# Changing a minibinder against a Clostridium sigma factor

The surface this binder covers is largely helical, with one stretch where acidic and basic side chains flank a phenylalanine and a second patch around a tyrosine near the C-terminus. It belongs to a Clostridium sigma-70 family RNA polymerase sigma factor, possibly just one domain of it. All structures and outcomes here are computed, not measured.

Target: MSSRIKDKKIENIVSMYYADMQNAEAYESKVRYYNENKHRMKRDFTKEIQDIKEIVSEIRFKNKHLEEIINSLAPEEKKYVELKYKCKFSVTQIEDKMYIKDRSYYRIRKKILNHLDSALYLN

Starting binder, 65 residues: MSEELSKEELDRVEARIDELVEALDTPEAKLAKRVFERYPLSASQLLFIAQVLEREKEKMEEEEQ

Computed backbone of the complex, before any changes:
Amino acid sequence: MSSRIKDKKIENIVSMYYADMQNAEAYESKVRYYNENKHRMKRDFTKEIQDIKEIVSEIRFKNKHLEEIINSLAPEEKKYVELKYKCKFSVTQIEDKMYIKDRSYYRIRKKILNHLDSALYLN
Amino acid sequence: MSEELSKEELDRVEARIDELVEALDTPEAKLAKRVFERYPLSASQLLFIAQVLEREKEKMEEEEQ
Repeated sequence: MSSRIKDKKIENIVSMYYADMQNAEAYESKVRYYNENKHRMKRDFTKEIQDIKEIVSEIRFKNKHLEEIINSLAPEEKKYVELKYKCKFSVTQIEDKMYIKDRSYYRIRKKILNHLDSALYLN
Repeated sequence: MSEELSKEELDRVEARIDELVEALDTPEAKLAKRVFERYPLSASQLLFIAQVLEREKEKMEEEEQ
């Protein structure tokens, strides 16, 4: 597999991870809304709450390994990963937010992609 | 160092997951079973699930002793 194709697969995996985790957070917020407002509701939402909790547990379990890998990154690397893949900022925006220039940007990017490549199986 | 699993290796991992989810009745194993059955999973996710299930089996065997 070419290095460019491998890097793209890794980037997609990380991007999908953040999309999943953001969806889980949105579901958790919906459960909190139901719980905080149950006294004002016309019916019991216990089943809907349980269904949402099941989906959240599945999403978080599926993503637990990558969560552990990302949480183990150095603070600078973790900031880069969040800005790039969660927030989807451009190179220039990331450089501005991290107070770095091209040389440091691409060094950090290469280091992270190499780490993820060694920690993940890409089939 | 990155490793790409062969199809044969992935098939063995999936077969092992099938065995473990049928043998275990813990909440963690039931969750793993639902995820294994409901979602498309990467090789890394499959290996992780297998590791979780092997740990659950080891715990069960220790408690029986």

Each round modifies the running best and is compared with it. Changed residues are always the binder's, and the partners they touch are the target's.

## Round 1: Val35 to Leu, Ala43 to Met, Phe48 to Thr

Val35, in helix 2, packs against Glu58, Phe61 and Lys62. In helix 3, Ala43 touches Tyr121, and Phe48 lies against Lys64 and His65. Together, the changes are predicted to undermine the interaction severely. No reliable binding position emerges, and the blame cannot be divided.

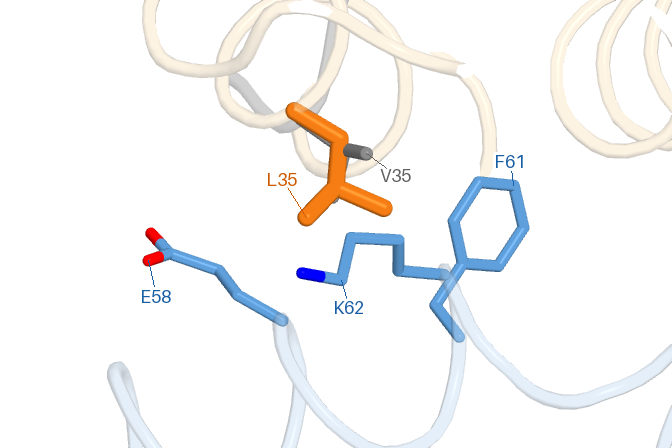
Val35 to Leu, overlaid on the earlier pose by Glu58, Phe61 and Lys62, with the old side chain gray, the new one orange and target residues blue. Only one of the repeated predictions is pictured each time, with dashes for its possible hydrogen bonds; the discussion ignores those that don't recur across predictions.

## Round 2: Leu31 to Phe, Arg38 to Tyr, Ser44 to Tyr

On helix 2, Leu31 rests on Ser57, Glu58 and Phe61, and Arg38 forms salt bridges with Glu54 and Glu58. Ser44, in helix 3, hydrogen-bonds to the Tyr121 backbone. The predicted change in binding is a large decrease. The binder finds no convincing placement, possibly through crowding or the lost positive charge.

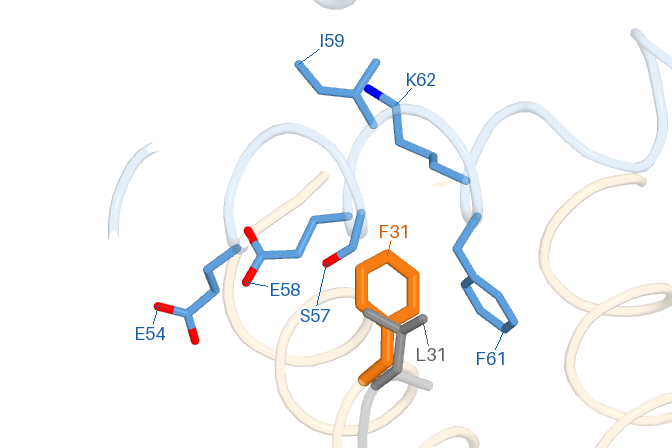
Leu31 to Phe, overlaid on the earlier pose near Ser57, Glu58 and Phe61.

## Round 3: Tyr39 to Lys

Tyr39, in the loop after helix 2, hydrogen-bonds to Glu58 and packs against it and Lys62. The modelled interface is much less stable afterward. Lysine makes no lasting contact, and the binder's Ser44 loses its hydrogen bond while touching Leu120. A flexible positive chain beside Lys62 probably substitutes poorly for a ring.

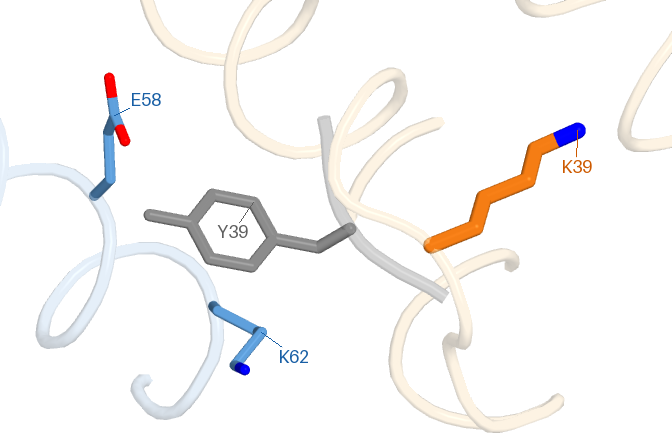
Tyr39 to Lys, with Glu58 and Lys62.

## Round 4: Met1 to Thr, Leu31 to Trp, Leu47 to Trp

The binder's Met1 grazes Ser118, Leu31 covers Ser57, Glu58 and Phe61, and Leu47 in helix 3 meets Tyr121. These changes are expected to weaken the interaction greatly. The docking becomes uncertain, perhaps because one or both tryptophans are too bulky.

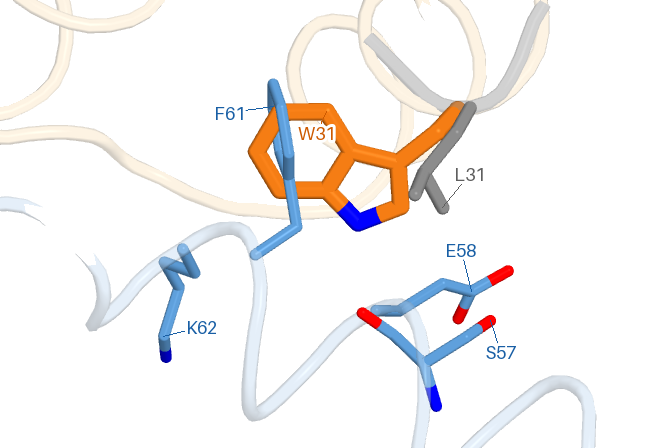
Leu31 to Trp, overlaid on the earlier pose near Ser57, Glu58 and Phe61.

## Round 5: Val35 to His

Valine here fits against Phe61 and the side chains of Glu58 and Lys62. Computed binding drops sharply, leaving no dependable pose. A larger, polar ring probably suits this snug spot badly.

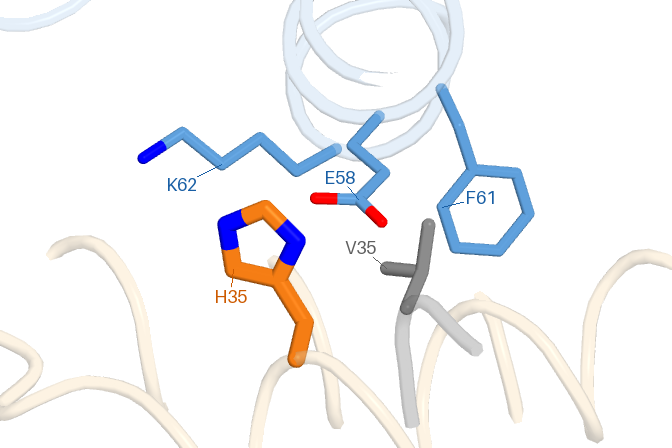
Val35 to His, with Glu58, Phe61 and Lys62.

## Round 6: Glu3 to Asn, Val35 to Trp, Ala43 to Met

Glu3, in the N-terminal loop, and Ala43 both touch Tyr121, while Val35 sits on Glu58, Phe61 and Lys62. The interface is predicted to be far less stable, with no settled arrangement. Tryptophan's bulk is a plausible cause, though it is not tested alone.

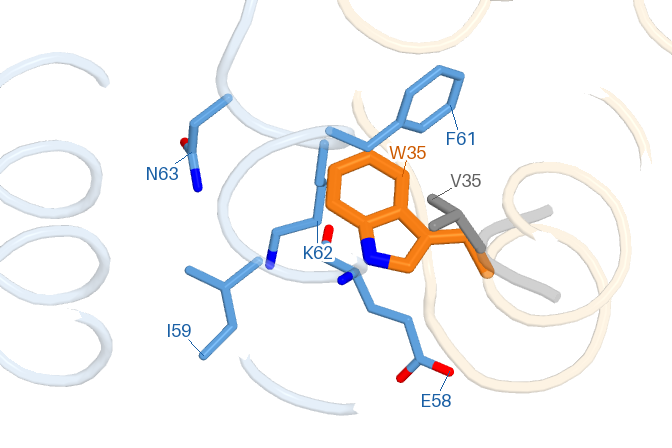
Val35 to Trp, overlaid on the earlier pose near Glu58, Phe61 and Lys62.

## Round 7: Ala32 to Val, Val35 to Ala, Phe48 to His

Ala32 and Val35 both meet Phe61 from helix 2, and Phe48 covers Lys64 and His65. With these changes, the modelled interaction is badly undermined. No clear pose remains, perhaps because the nonpolar surface facing the target's helix is reshaped.

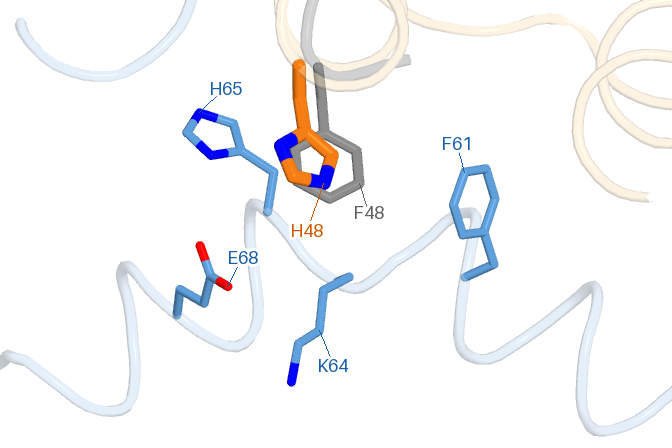
Phe48 to His, overlaid on the earlier pose near Phe61, Lys64 and His65.

## Round 8: Tyr39 to Phe

This removes only the hydroxyl that bonds to Glu58. The prediction is a decrease in binding, milder than with lysine. Phenylalanine still packs against Glu58 and Lys62 but loses the hydrogen bond, suggesting that ring and hydroxyl both contribute.

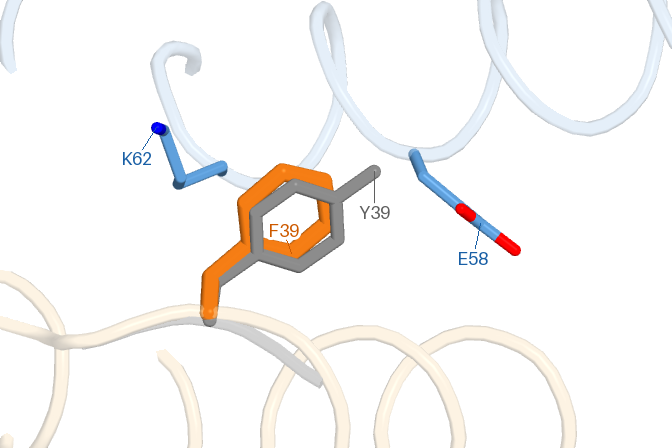
Tyr39 to Phe, with Glu58 and Lys62.

## Round 9: Leu31 to Ala

Leucine reaches across Ser57, Glu58 and Phe61. After shortening, the computed interface is much less stable, and the binder has no trustworthy placement. Alanine likely leaves a gap beside Phe61.

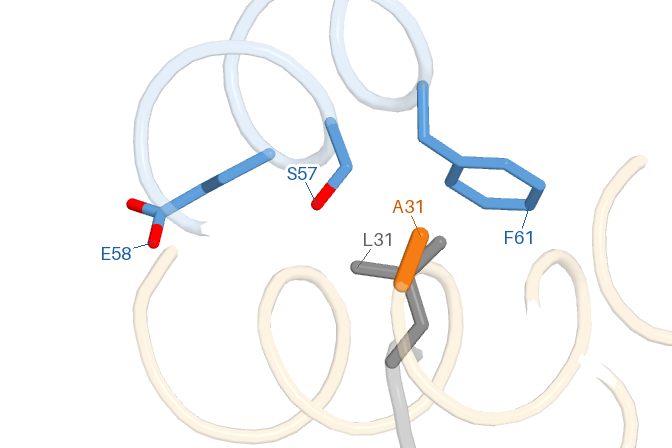
Leu31 to Ala, with Ser57, Glu58 and Phe61.

## Round 10: Arg38 to Gln

Arginine pairs with both Glu54 and Glu58. The change is predicted to undermine the interaction heavily. Glutamine only brushes Glu58 and, being shorter and neutral, cannot replace the salt bridges, which likely explains the loss.

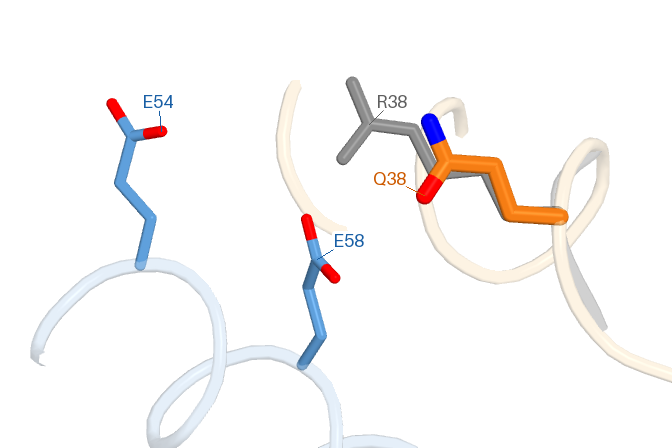
Arg38 to Gln, with Glu54 and Glu58.

## Round 11: Val35 to Leu

One change from round 1 returns alone, against Glu58, Phe61 and Lys62. Expected binding falls steeply, again without a reliable pose. Even one extra carbon and different branching suffice, so the site seems to select for shape as well as hydrophobicity.

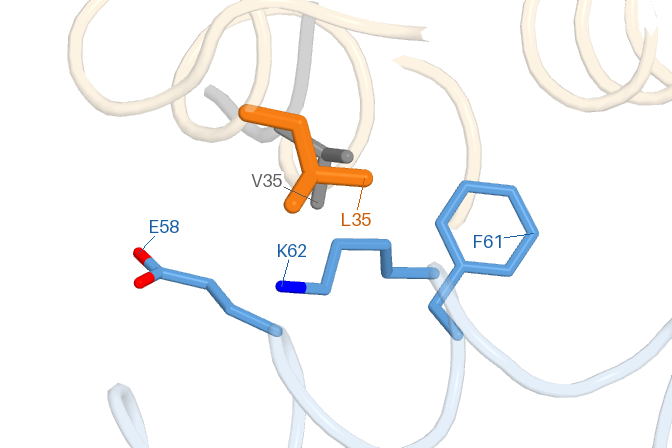
Val35 to Leu, with Glu58, Phe61 and Lys62.

## Round 12: Ser44 to Pro

Ser44, near the start of helix 3, hydrogen-bonds to the Tyr121 backbone. The modelled interface becomes more stable, and this variant is now the running best. Proline gives up the bond but packs against Ile13, Leu120 and Tyr121. The binder's Glu4 gains a salt bridge to Lys9 and touches Tyr121, which Leu5 leaves. Proline is often comfortable in a helix's first turn, and its compact ring probably suits this nonpolar patch.

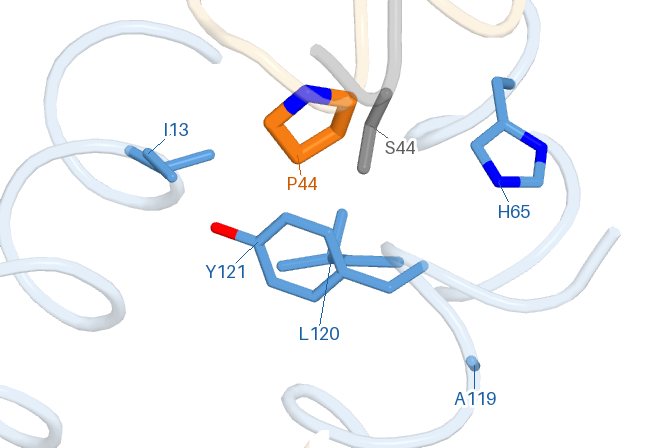
Ser44 to Pro, with Ile13, Leu120 and Tyr121.

## Round 13: Glu3 to Arg

Glu3 lies against Tyr121 in the design now carrying Pro44. The charge reversal is predicted to reinforce the interaction, so it is carried forward. Arginine also packs on Tyr121, so contacts alone do not explain the gain. A positive charge may be more welcome near the target's Asp117.

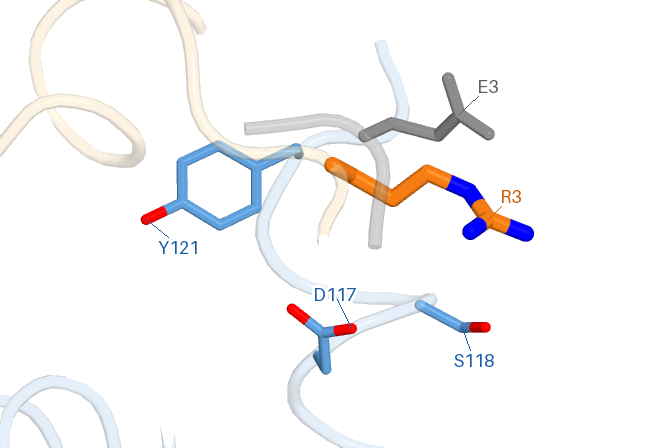
Glu3 to Arg, with Asp117, Ser118 and Tyr121.

## Round 14: Leu31 to Met, Ser42 to Asp, Phe48 to Leu

Leu31 now touches Glu58 and Phe61, the loop residue Ser42 skims Ile13, and Phe48 spans Phe61, Lys64 and His65. The computed effect on binding is a large decrease. Methionine keeps leucine's partners and adds Ser57, aspartate presses on Ile13, and Leu48 reaches only Lys62. The binder's Ile49 also leaves Phe61. Despite new hydrogen bonds to Asp117 and Asn63, lost packing or a charge against Ile13 may be costly.

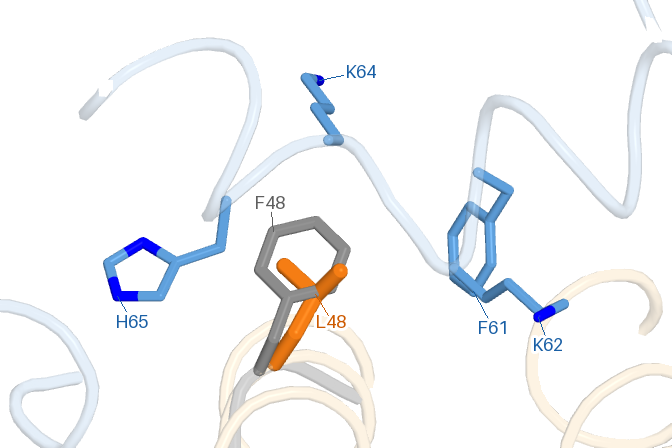
Phe48 to Leu, with Phe61, Lys62, Lys64 and His65.

## Round 15: Val35 to His

Histidine is tried again with Pro44 and Arg3 present, where valine still contacts Glu58, Phe61 and Lys62. The predicted interface is far less stable and has no well-defined pose. Gains elsewhere apparently cannot offset a poor fit here.

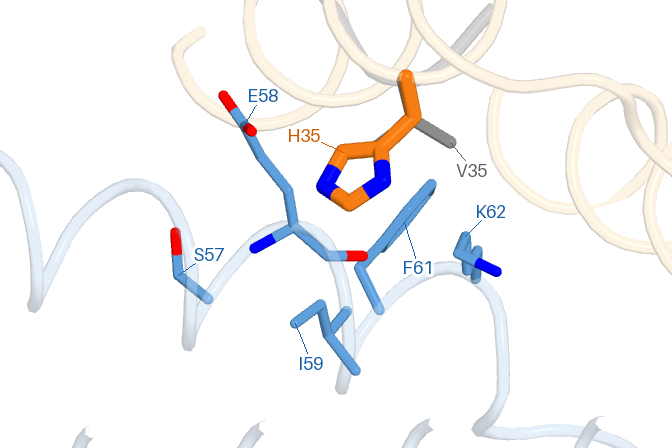
Val35 to His, overlaid on the earlier pose near Glu58, Phe61 and Lys62.

## Round 16: Phe36 to Val, Phe48 to Trp, Gln51 to Arg

Phe36, in helix 2, has no steady partner. Phe48 covers Phe61, Lys64 and His65, and Gln51 in helix 3 touches Asn123 and hydrogen-bonds to its backbone. The trio is expected to strengthen the interaction and joins the running best. Val36 stays off the target, Trp48 keeps all three partners, and Arg51 touches Asn123 without the bond. The binder's Arg3 gains a hydrogen bond to Ser118. The broader ring may help, but no single change can be credited.

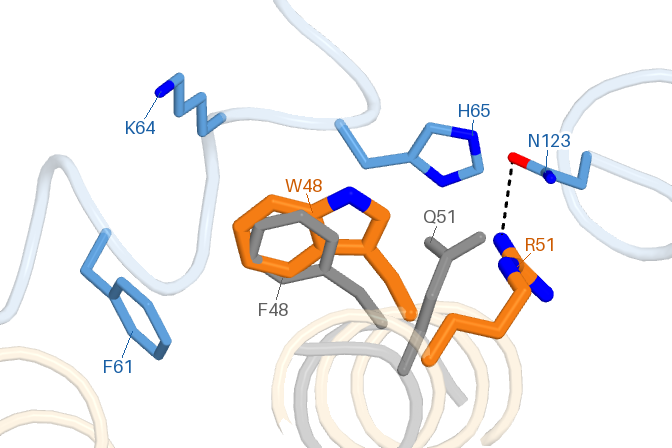
Phe48 to Trp and Gln51 to Arg, with Phe61, Lys64, His65 and Asn123.

## Round 17: Glu28 to Met, Arg38 to Val, Pro44 to Ile

Glu28, in helix 2, touches Phe61, Arg38 bridges Glu54 and Glu58, and Pro44 meets Ile13, Leu120 and Tyr121. Predicted binding decreases greatly. Met28 stays on Phe61, but Val38 loses the target and Ile44 loses Ile13. The binder's Arg34 also releases Glu54, and Arg3 its bond to Ser118. Given round 10, removing Arg38 probably contributes.

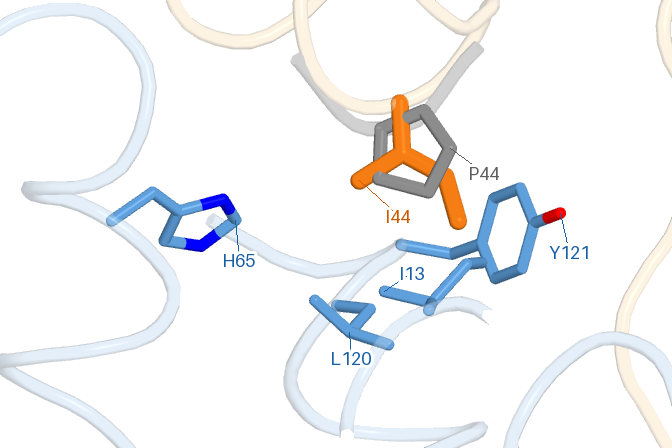
Pro44 to Ile, with Ile13, Leu120 and Tyr121.

## What the target wants from a binder

The best design overall comes from round 16 and carries Arg3, Val36, Pro44, Trp48 and Arg51. Its interface is confidently modelled, and it is predicted to bind far better than the start.

Final binder: MSRELSKEELDRVEARIDELVEALDTPEAKLAKRVVERYPLSAPQLLWIARVLEREKEKMEEEEQ

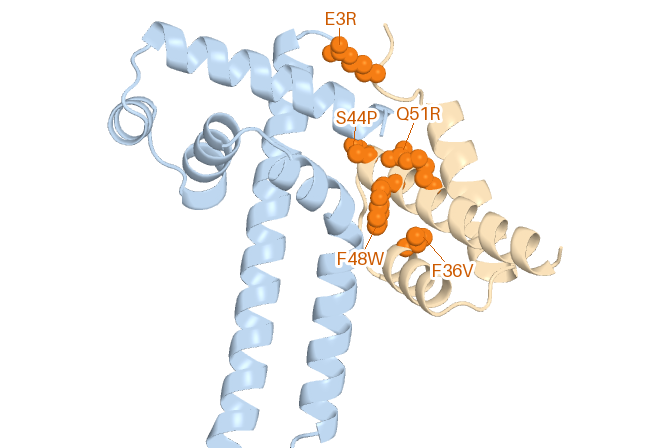
The final complex, with the target pale blue, the binder pale orange and the side chains that differ from the start as orange spheres.

Around the target's Phe61, the predictions favor closely fitted nonpolar side chains, especially the binder's Leu31 and Val35, with a large aromatic at position 48 extending over Lys64 and His65. The target's Glu54 and Glu58 call for positive partners, supplied by Arg34 and Arg38, while Tyr39 offers Glu58 both a ring and a hydroxyl. At the patch around the target's Tyr121, the favored binder residues are compact Pro44 and, nearer Asp117, Arg3.

The predictions argue against shrinking Leu31, enlarging Val35, neutralizing Arg38 or removing the hydroxyl or ring of Tyr39. Extra bulk at position 31 and smaller residues at 48 also look unfavorable, though those appear only alongside other changes.